Designing an antibody against the BTB domain of rat Kelch-like protein 36

The target was the BTB domain of rat Kelch-like protein 36: CDVVLVVEEQQVPAHRNLLAVCSDYFNSMFTLGMREAFQKEVELVGTSYVGLKAVVDFLYSSELELDG

The starting antibody Fv, numbered sequentially along each chain, was: VH: QVQLQESGPGLVKPSETLSLTCTVSGGSISSSLYYWGWIRQPPGKGLEWIGSIYSSGSTYYNPSLKSRVTISVDTSKNQFSLKMNSMTAADTAVYYCAREQIVYKIIRGRLNPYREMYWGQGTLVTVSS VL: QSALTQPPSVSGAPGQRVAISCTGSSANFGNPGFLHWYQQLPRTAPKLLIYGSSNRPSGVPDRFSGSQSGTSASLVITGLQPEDEADYFCQSYDSSLGTLVFGTGTKVTVL

Here is the predicted structure of the unmutated complex.
Amino acid sequence: CDVVLVVEEQQVPAHRNLLAVCSDYFNSMFTLGMREAFQKEVELVGTSYVGLKAVVDFLYSSELELDG
Amino acid sequence: QVQLQESGPGLVKPSETLSLTCTVSGGSISSSLYYWGWIRQPPGKGLEWIGSIYSSGSTYYNPSLKSRVTISVDTSKNQFSLKMNSMTAADTAVYYCAREQIVYKIIRGRLNPYREMYWGQGTLVTVSS
Amino acid sequence: QSALTQPPSVSGAPGQRVAISCTGSSANFGNPGFLHWYQQLPRTAPKLLIYGSSNRPSGVPDRFSGSQSGTSASLVITGLQPEDEADYFCQSYDSSLGTLVFGTGTKVTVL
């Protein structure tokens, strides 16, 4: 994992390429050389830790099934 | 509750170097969530971003000031600093330190990035012969 | 380093509506979440008034509202009050330079 999502003061490790699928902002940041490209932790608000982890786990499961 | 307090001289002579320090309390300057920045405001005029530093030591500067600005961190004192060389009367301003963060908020089912800032109280620096 | 453009001043009587424009380039307005408005009373640090183009923080009266379209944003104050007399700044991010940028500032005068 190359980035950490912080929700409700808890950590969810993830990959930047996965975040780029979920957010045009992250995709733009990684392709335009913005200073945020080097940020190791990012905070999310408006979701729970449990909810975010379920979404992230689902995204990883879906990626594996498509590969598989 | 993070708090930011600027300190340094209020008077600087022309051609000399300004040195300001921002002391962070209620939070860690080593946090990977934040950038730490300096902004200035000449009396009666607008705000000008000077530069920012990330916990890795990476620095980002306003291109118009870059040649004479250095921002640094002292993790042992939980402080970050501004040095600005070759001061002139045009550099007279209130200098603010700030904490900057990108926060992603879920609004109407979408991830929305927001840039949030927390400001110090500011310190007036006068450049006078 | 171009500042975002704002009118230098606007004025209105108590109870009236005033609007403040903020204009820039596509590099400044690509992400509405980066456009903020600050209120600055004399000799104080700027206070966040509107974030993400249109959202009010807790404690900001609903007579303040914001919007963004294209390369322009607007702050509207309805029901103008004497305590609204202040300087107002927009602030955004210049994605082409990777830098923060502020507006030139607007003084609101209550007549």

All structures and binding effects here were computed, and experiments would be needed to confirm them.

The first variant was VH Y35->T + VH Y60->L + VL G98->P. VH Y35, in CDR-H1, lay against target R35 and Q39 and hydrogen-bonded to the R35 backbone. VH Y60 also rested on that arginine, and VL G98 grazed it. Predicted affinity fell sharply, and no reliable pose emerged. Removing the aromatic rings around target R35 may have been costly, but the swaps could not be judged separately.

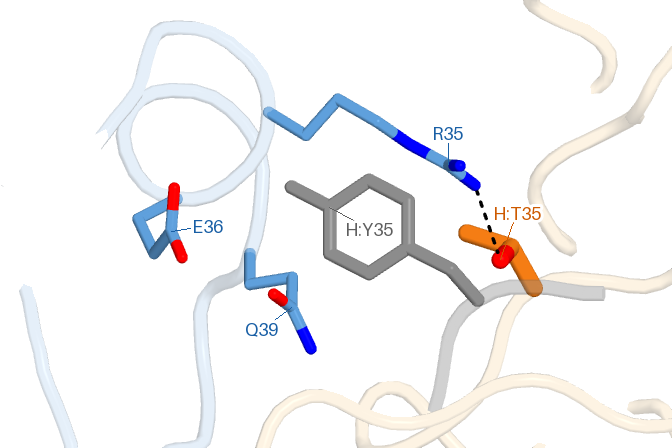
VH Y35->T beside target R35, E36 and Q39, with the old side chain gray, the new one orange and the target blue. Only one of the repeated predictions is pictured each time, with dashes for its possible hydrogen bonds; the text goes by what most predictions agree on, which may be fewer bonds.

Next came VH L33->N. This CDR-H1 leucine sat on target strand residues V6, E41, V42 and E43. The variant ranked far worse and had no dependable pose. A small polar amide was probably a poor cover for the valines and the glutamates' carbon stems.

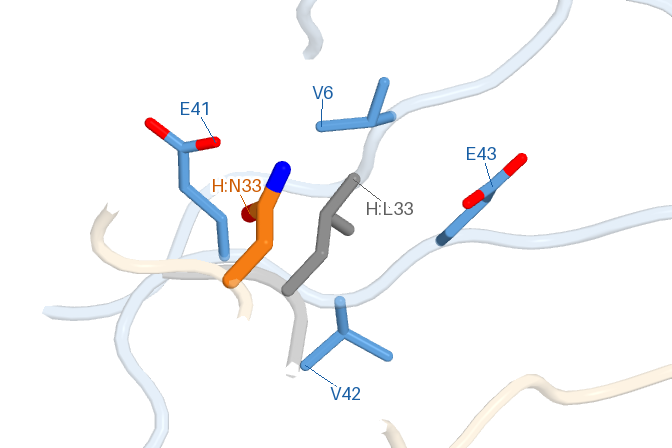
VH L33->N with target V6, E41, V42 and E43.

VH Y35->D + VH I106->V + VL G98->L changed the tyrosine and glycine beside target R35, along with a CDR-H3 isoleucine that touched target G46 and T47 and paired backbones with V45. It came out far behind in the prediction, its placement uncertain. Offering the arginine an acid did not rescue this combination.

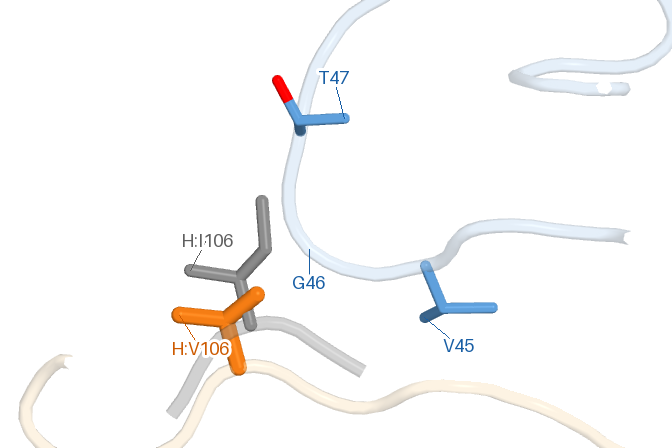
VH I106->V, laid onto the earlier pose, with target V45, G46 and T47.

VL P57->E altered a CDR-L2 proline with no lasting target contact. Predicted affinity was essentially unchanged, and the starting design remained the running best. The glutamate made no steady contact either, so the site was probably too remote to matter.

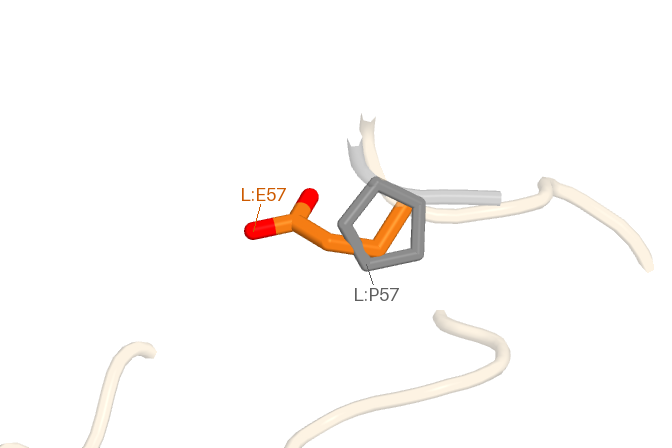
VL P57->E, with the old binder laid onto the new pose and no target residue near enough to draw.

VH Y104->D replaced a CDR-H3 ring that nestled against target Y25, F26, V42 and L44, while its backbone bonded to E43 and V45. The swap was predicted to weaken binding greatly and left no trustworthy pose. Burying a charge among those greasy side chains would likely be expensive.

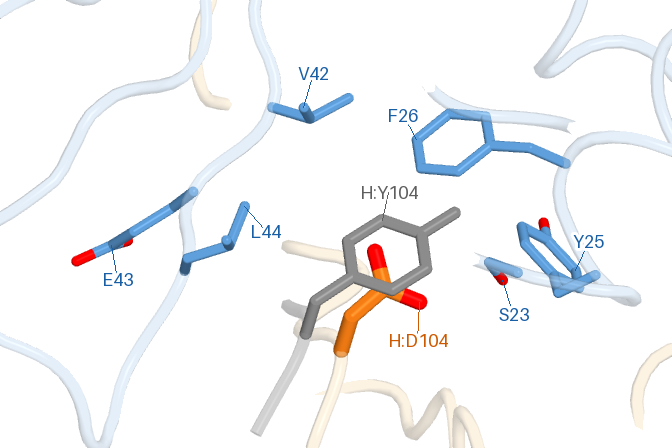
VH Y104->D, laid onto the earlier pose, with target Y25, F26, V42 and L44.

In VL F34->L, the original CDR-L1 phenylalanine leaned on target Y25 and M34. This variant ranked better and became the running best. Leucine kept only the M34 contact, while VH V103 gained target E43 and VH Y104 left L44. Perhaps the smaller side chain let CDR-H3 settle differently.

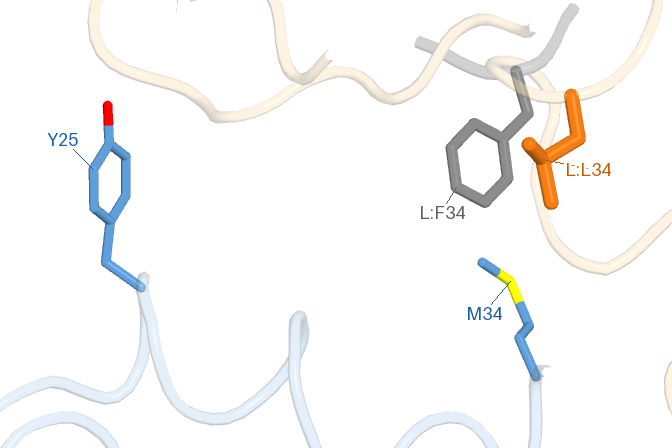
VL F34->L with target Y25 and M34.

On that background came VH S32->R + VH Q101->K + VL L34->Y. The serine touched target E41, the glutamine hydrogen-bonded to E43, and the leucine met M34. The result was inferior by the score. VH R32 reached target K40 and E41, and VH K101 formed a salt bridge with E43, but VL Y34 merely brushed L32 and VH S52 lost its bond to R35. Those losses may have outweighed the new charge pair.

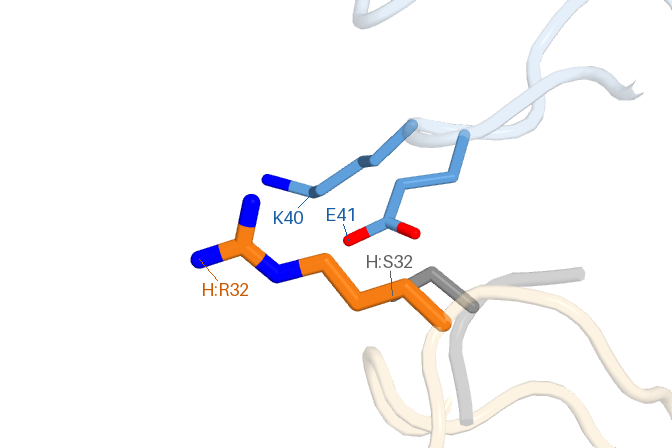
VH S32->R with target K40 and E41.

The next variant was VH S52->D + VH I106->A + VL Y93->R. The CDR-H2 serine hydrogen-bonded to target R35, and the isoleucine lay over G46 and T47. The CDR-L3 tyrosine touched target M34 and bonded to the R35 backbone. Predicted affinity rose substantially, making this the running best. VH D52 formed a salt bridge with target R35, VH A106 fitted against Y25 and G46 while keeping its backbone pairing with V45, and VL R93 bonded to the L32 backbone. VH I102 shifted from target E36 to L32, and VH R115 lost its salt bridge with E36. Better charge pairing and a snugger loop were plausible reasons, though this variant could not divide the credit.

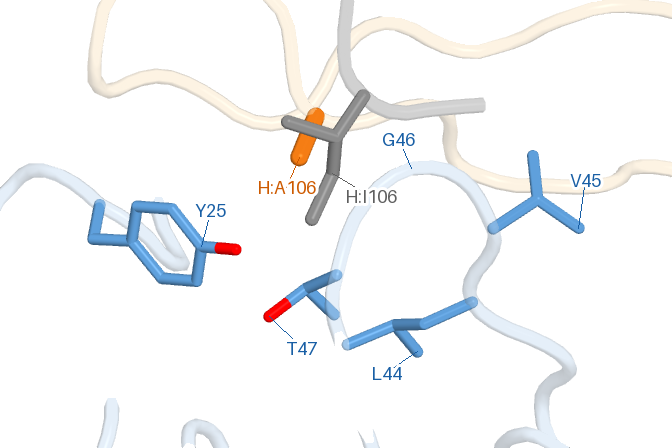
VH I106->A with target Y25, V45, G46 and T47.

VH R115->D reversed a positive CDR-H3 charge lying close to target R35, itself positive. It ranked worse. The aspartate found no stable partner, and VL R93 lost its bond to target L32 and now lay near R35, although VH R110 gained a salt bridge with D24. The repulsion may simply have moved elsewhere.

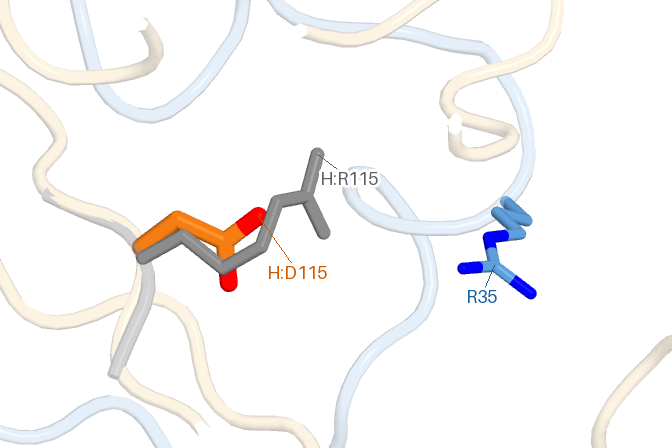
VH R115->D with target R35.

VH Y104->F removed the hydroxyl from a ring now resting on target S28, M29 and V42. Predicted affinity dropped steeply. Phenylalanine kept the backbone pairing and touched target Y25, F26, M29, V42 and L44, but VH I102 left L32, VH A106 left Y25, and VH L111 lost its backbone bond to Y25. The ring's new seat apparently disturbed the rest of the loop.

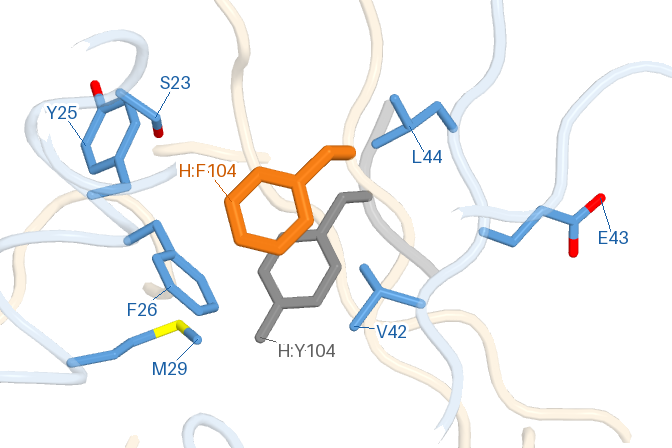
VH Y104->F with target Y25, F26, M29, V42 and L44.

VH S32->T + VH Y35->P + VH I102->V changed residues touching target E41, R35 and Q39, and L32, respectively. The variant was far inferior by the score and could not be placed with confidence. Proline may have distorted CDR-H1 as well as removing the ring, though the other swaps could have contributed.

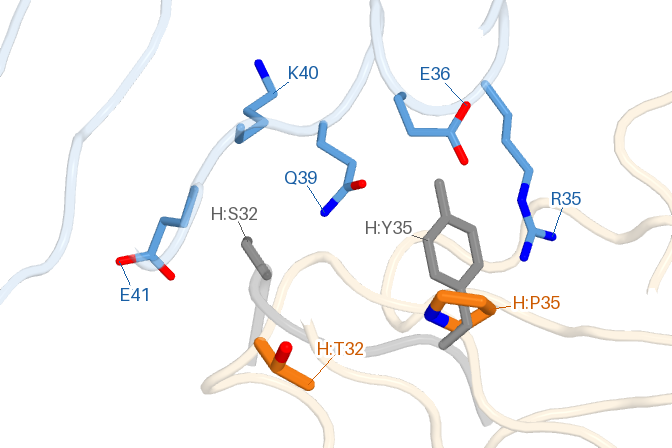
VH Y35->P + VH S32->T, laid onto the earlier pose, with target R35, Q39 and E41.

VH S32->G + VH Y35->W + VH P113->I revisited the same CDR-H1 contacts and replaced a CDR-H3 proline resting on target L32. It ranked much worse, with no convincing pose. Keeping an aromatic ring at VH position 35 was not enough in this company, and the cause remained unresolved.

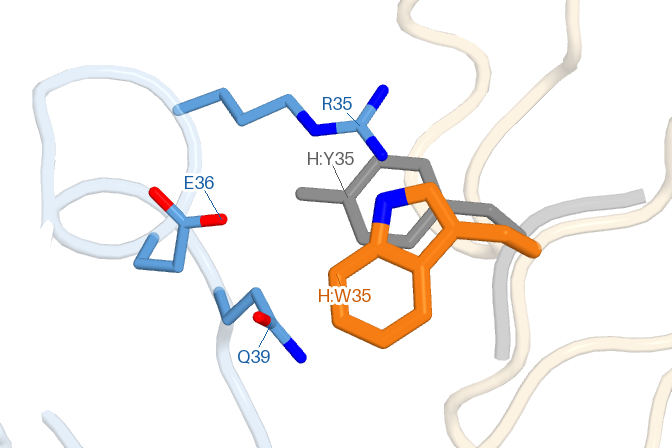
VH Y35->W, laid onto the earlier pose, with target R35, E36 and Q39.

VH S32->V + VH L33->R + VH K105->V involved side chains lying along the target strand, at E41, E41 through E43, and V45, respectively. Together the swaps were predicted to weaken binding markedly. VH R33 made salt bridges with target E41 and E43 but gave up V42, VH V32 added K40, and VH V105 hardly reached V45. VH E100 also lost its salt bridge with target R35. As with asparagine, losing leucine's nonpolar cover may have hurt.

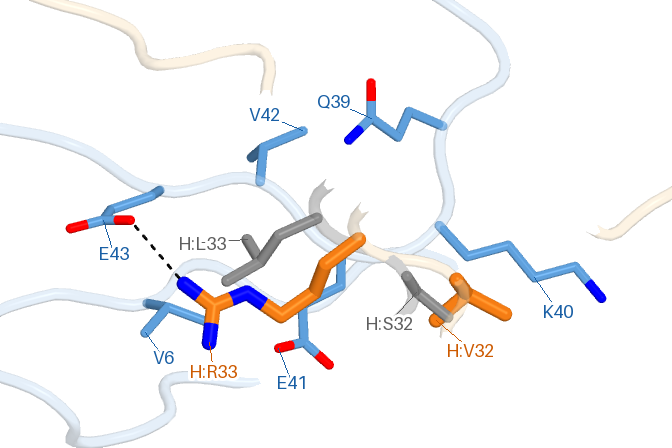
VH L33->R + VH S32->V with target K40, E41, V42 and E43.

VH Y104->H put a smaller, more polar ring in place of the tyrosine on target S28, M29 and V42. It came out far behind in the prediction, without a credible pose. Alongside aspartate and phenylalanine, this suggested that the site needed both tyrosine's large ring and its hydroxyl.

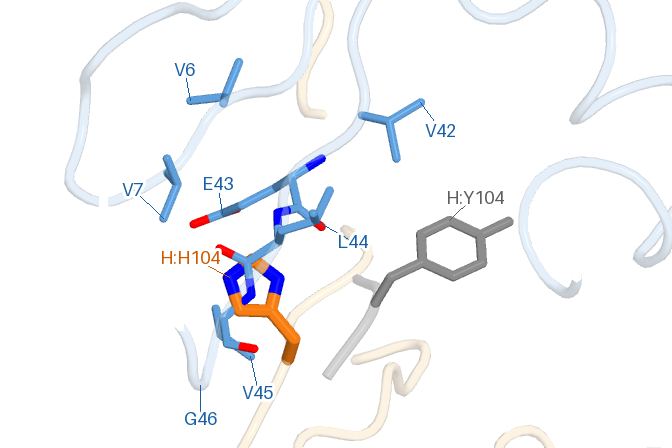
VH Y104->H, laid onto the earlier pose, with target V42, E43, L44 and V45.

VH A106->I restored the original residue where alanine touched target Y25 and G46. Predicted affinity fell heavily. Isoleucine kept the V45 backbone pairing but traded G46 for T47, and VH I102 lost target L32. This lone reversal showed that alanine mattered on this background, probably by letting the loop sit closer.

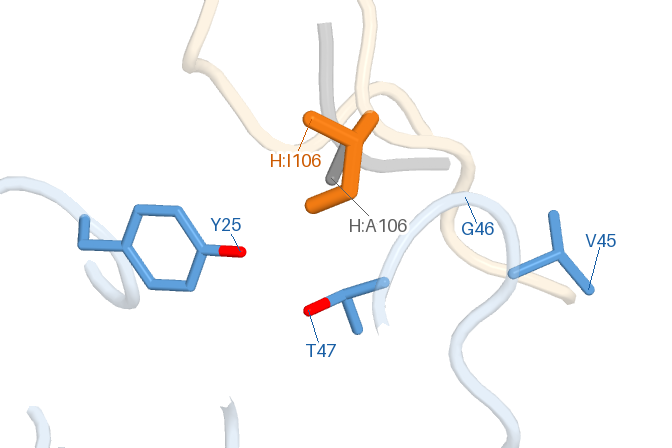
VH A106->I with target Y25, V45, G46 and T47.

The best design overall carried VL F34->L + VH S52->D + VH I106->A + VL Y93->R and ranked far better than the start, with a confidently modelled interface: VH: QVQLQESGPGLVKPSETLSLTCTVSGGSISSSLYYWGWIRQPPGKGLEWIGDIYSSGSTYYNPSLKSRVTISVDTSKNQFSLKMNSMTAADTAVYYCAREQIVYKAIRGRLNPYREMYWGQGTLVTVSS VL: QSALTQPPSVSGAPGQRVAISCTGSSANFGNPGLLHWYQQLPRTAPKLLIYGSSNRPSGVPDRFSGSQSGTSASLVITGLQPEDEADYFCQSRDSSLGTLVFGTGTKVTVL

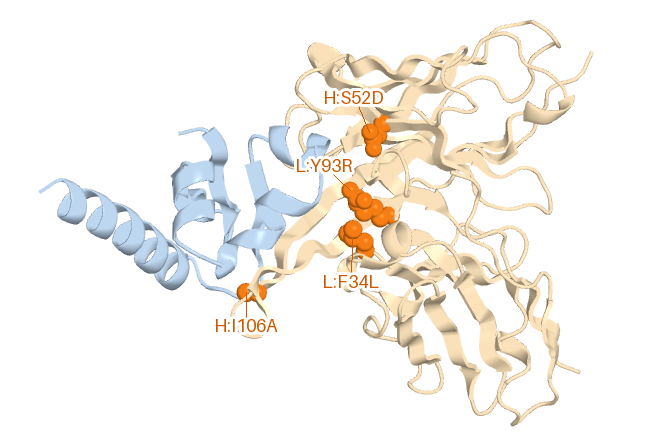
The final complex, with the target pale blue, the binder pale orange and the changed side chains as orange spheres.

For this target, the predictions favored a CDR-H3 that paired backbones with strand residues E43 and V45, with tyrosine at VH 104 and a small alanine at VH 106. VH L111 covered target Y25, F26, M29 and L44, while VH I102 and P113 met L32. The target strand suited a nonpolar leucine at VH 33.

Around target R35, the favored design had the acids VH D52 and E100 and the rings VH Y35 and Y60, though none was tested alone. Leucine was preferred to phenylalanine at VL 34, and VL R93 reached the target L32 backbone. The predictions argued against polar residues at VH 33, replacing VH Y104, bulk at VH 106 and an acid at VH 115. Every combination that replaced VH Y35 fared badly, and new salt bridges did not pay off when established contacts were lost.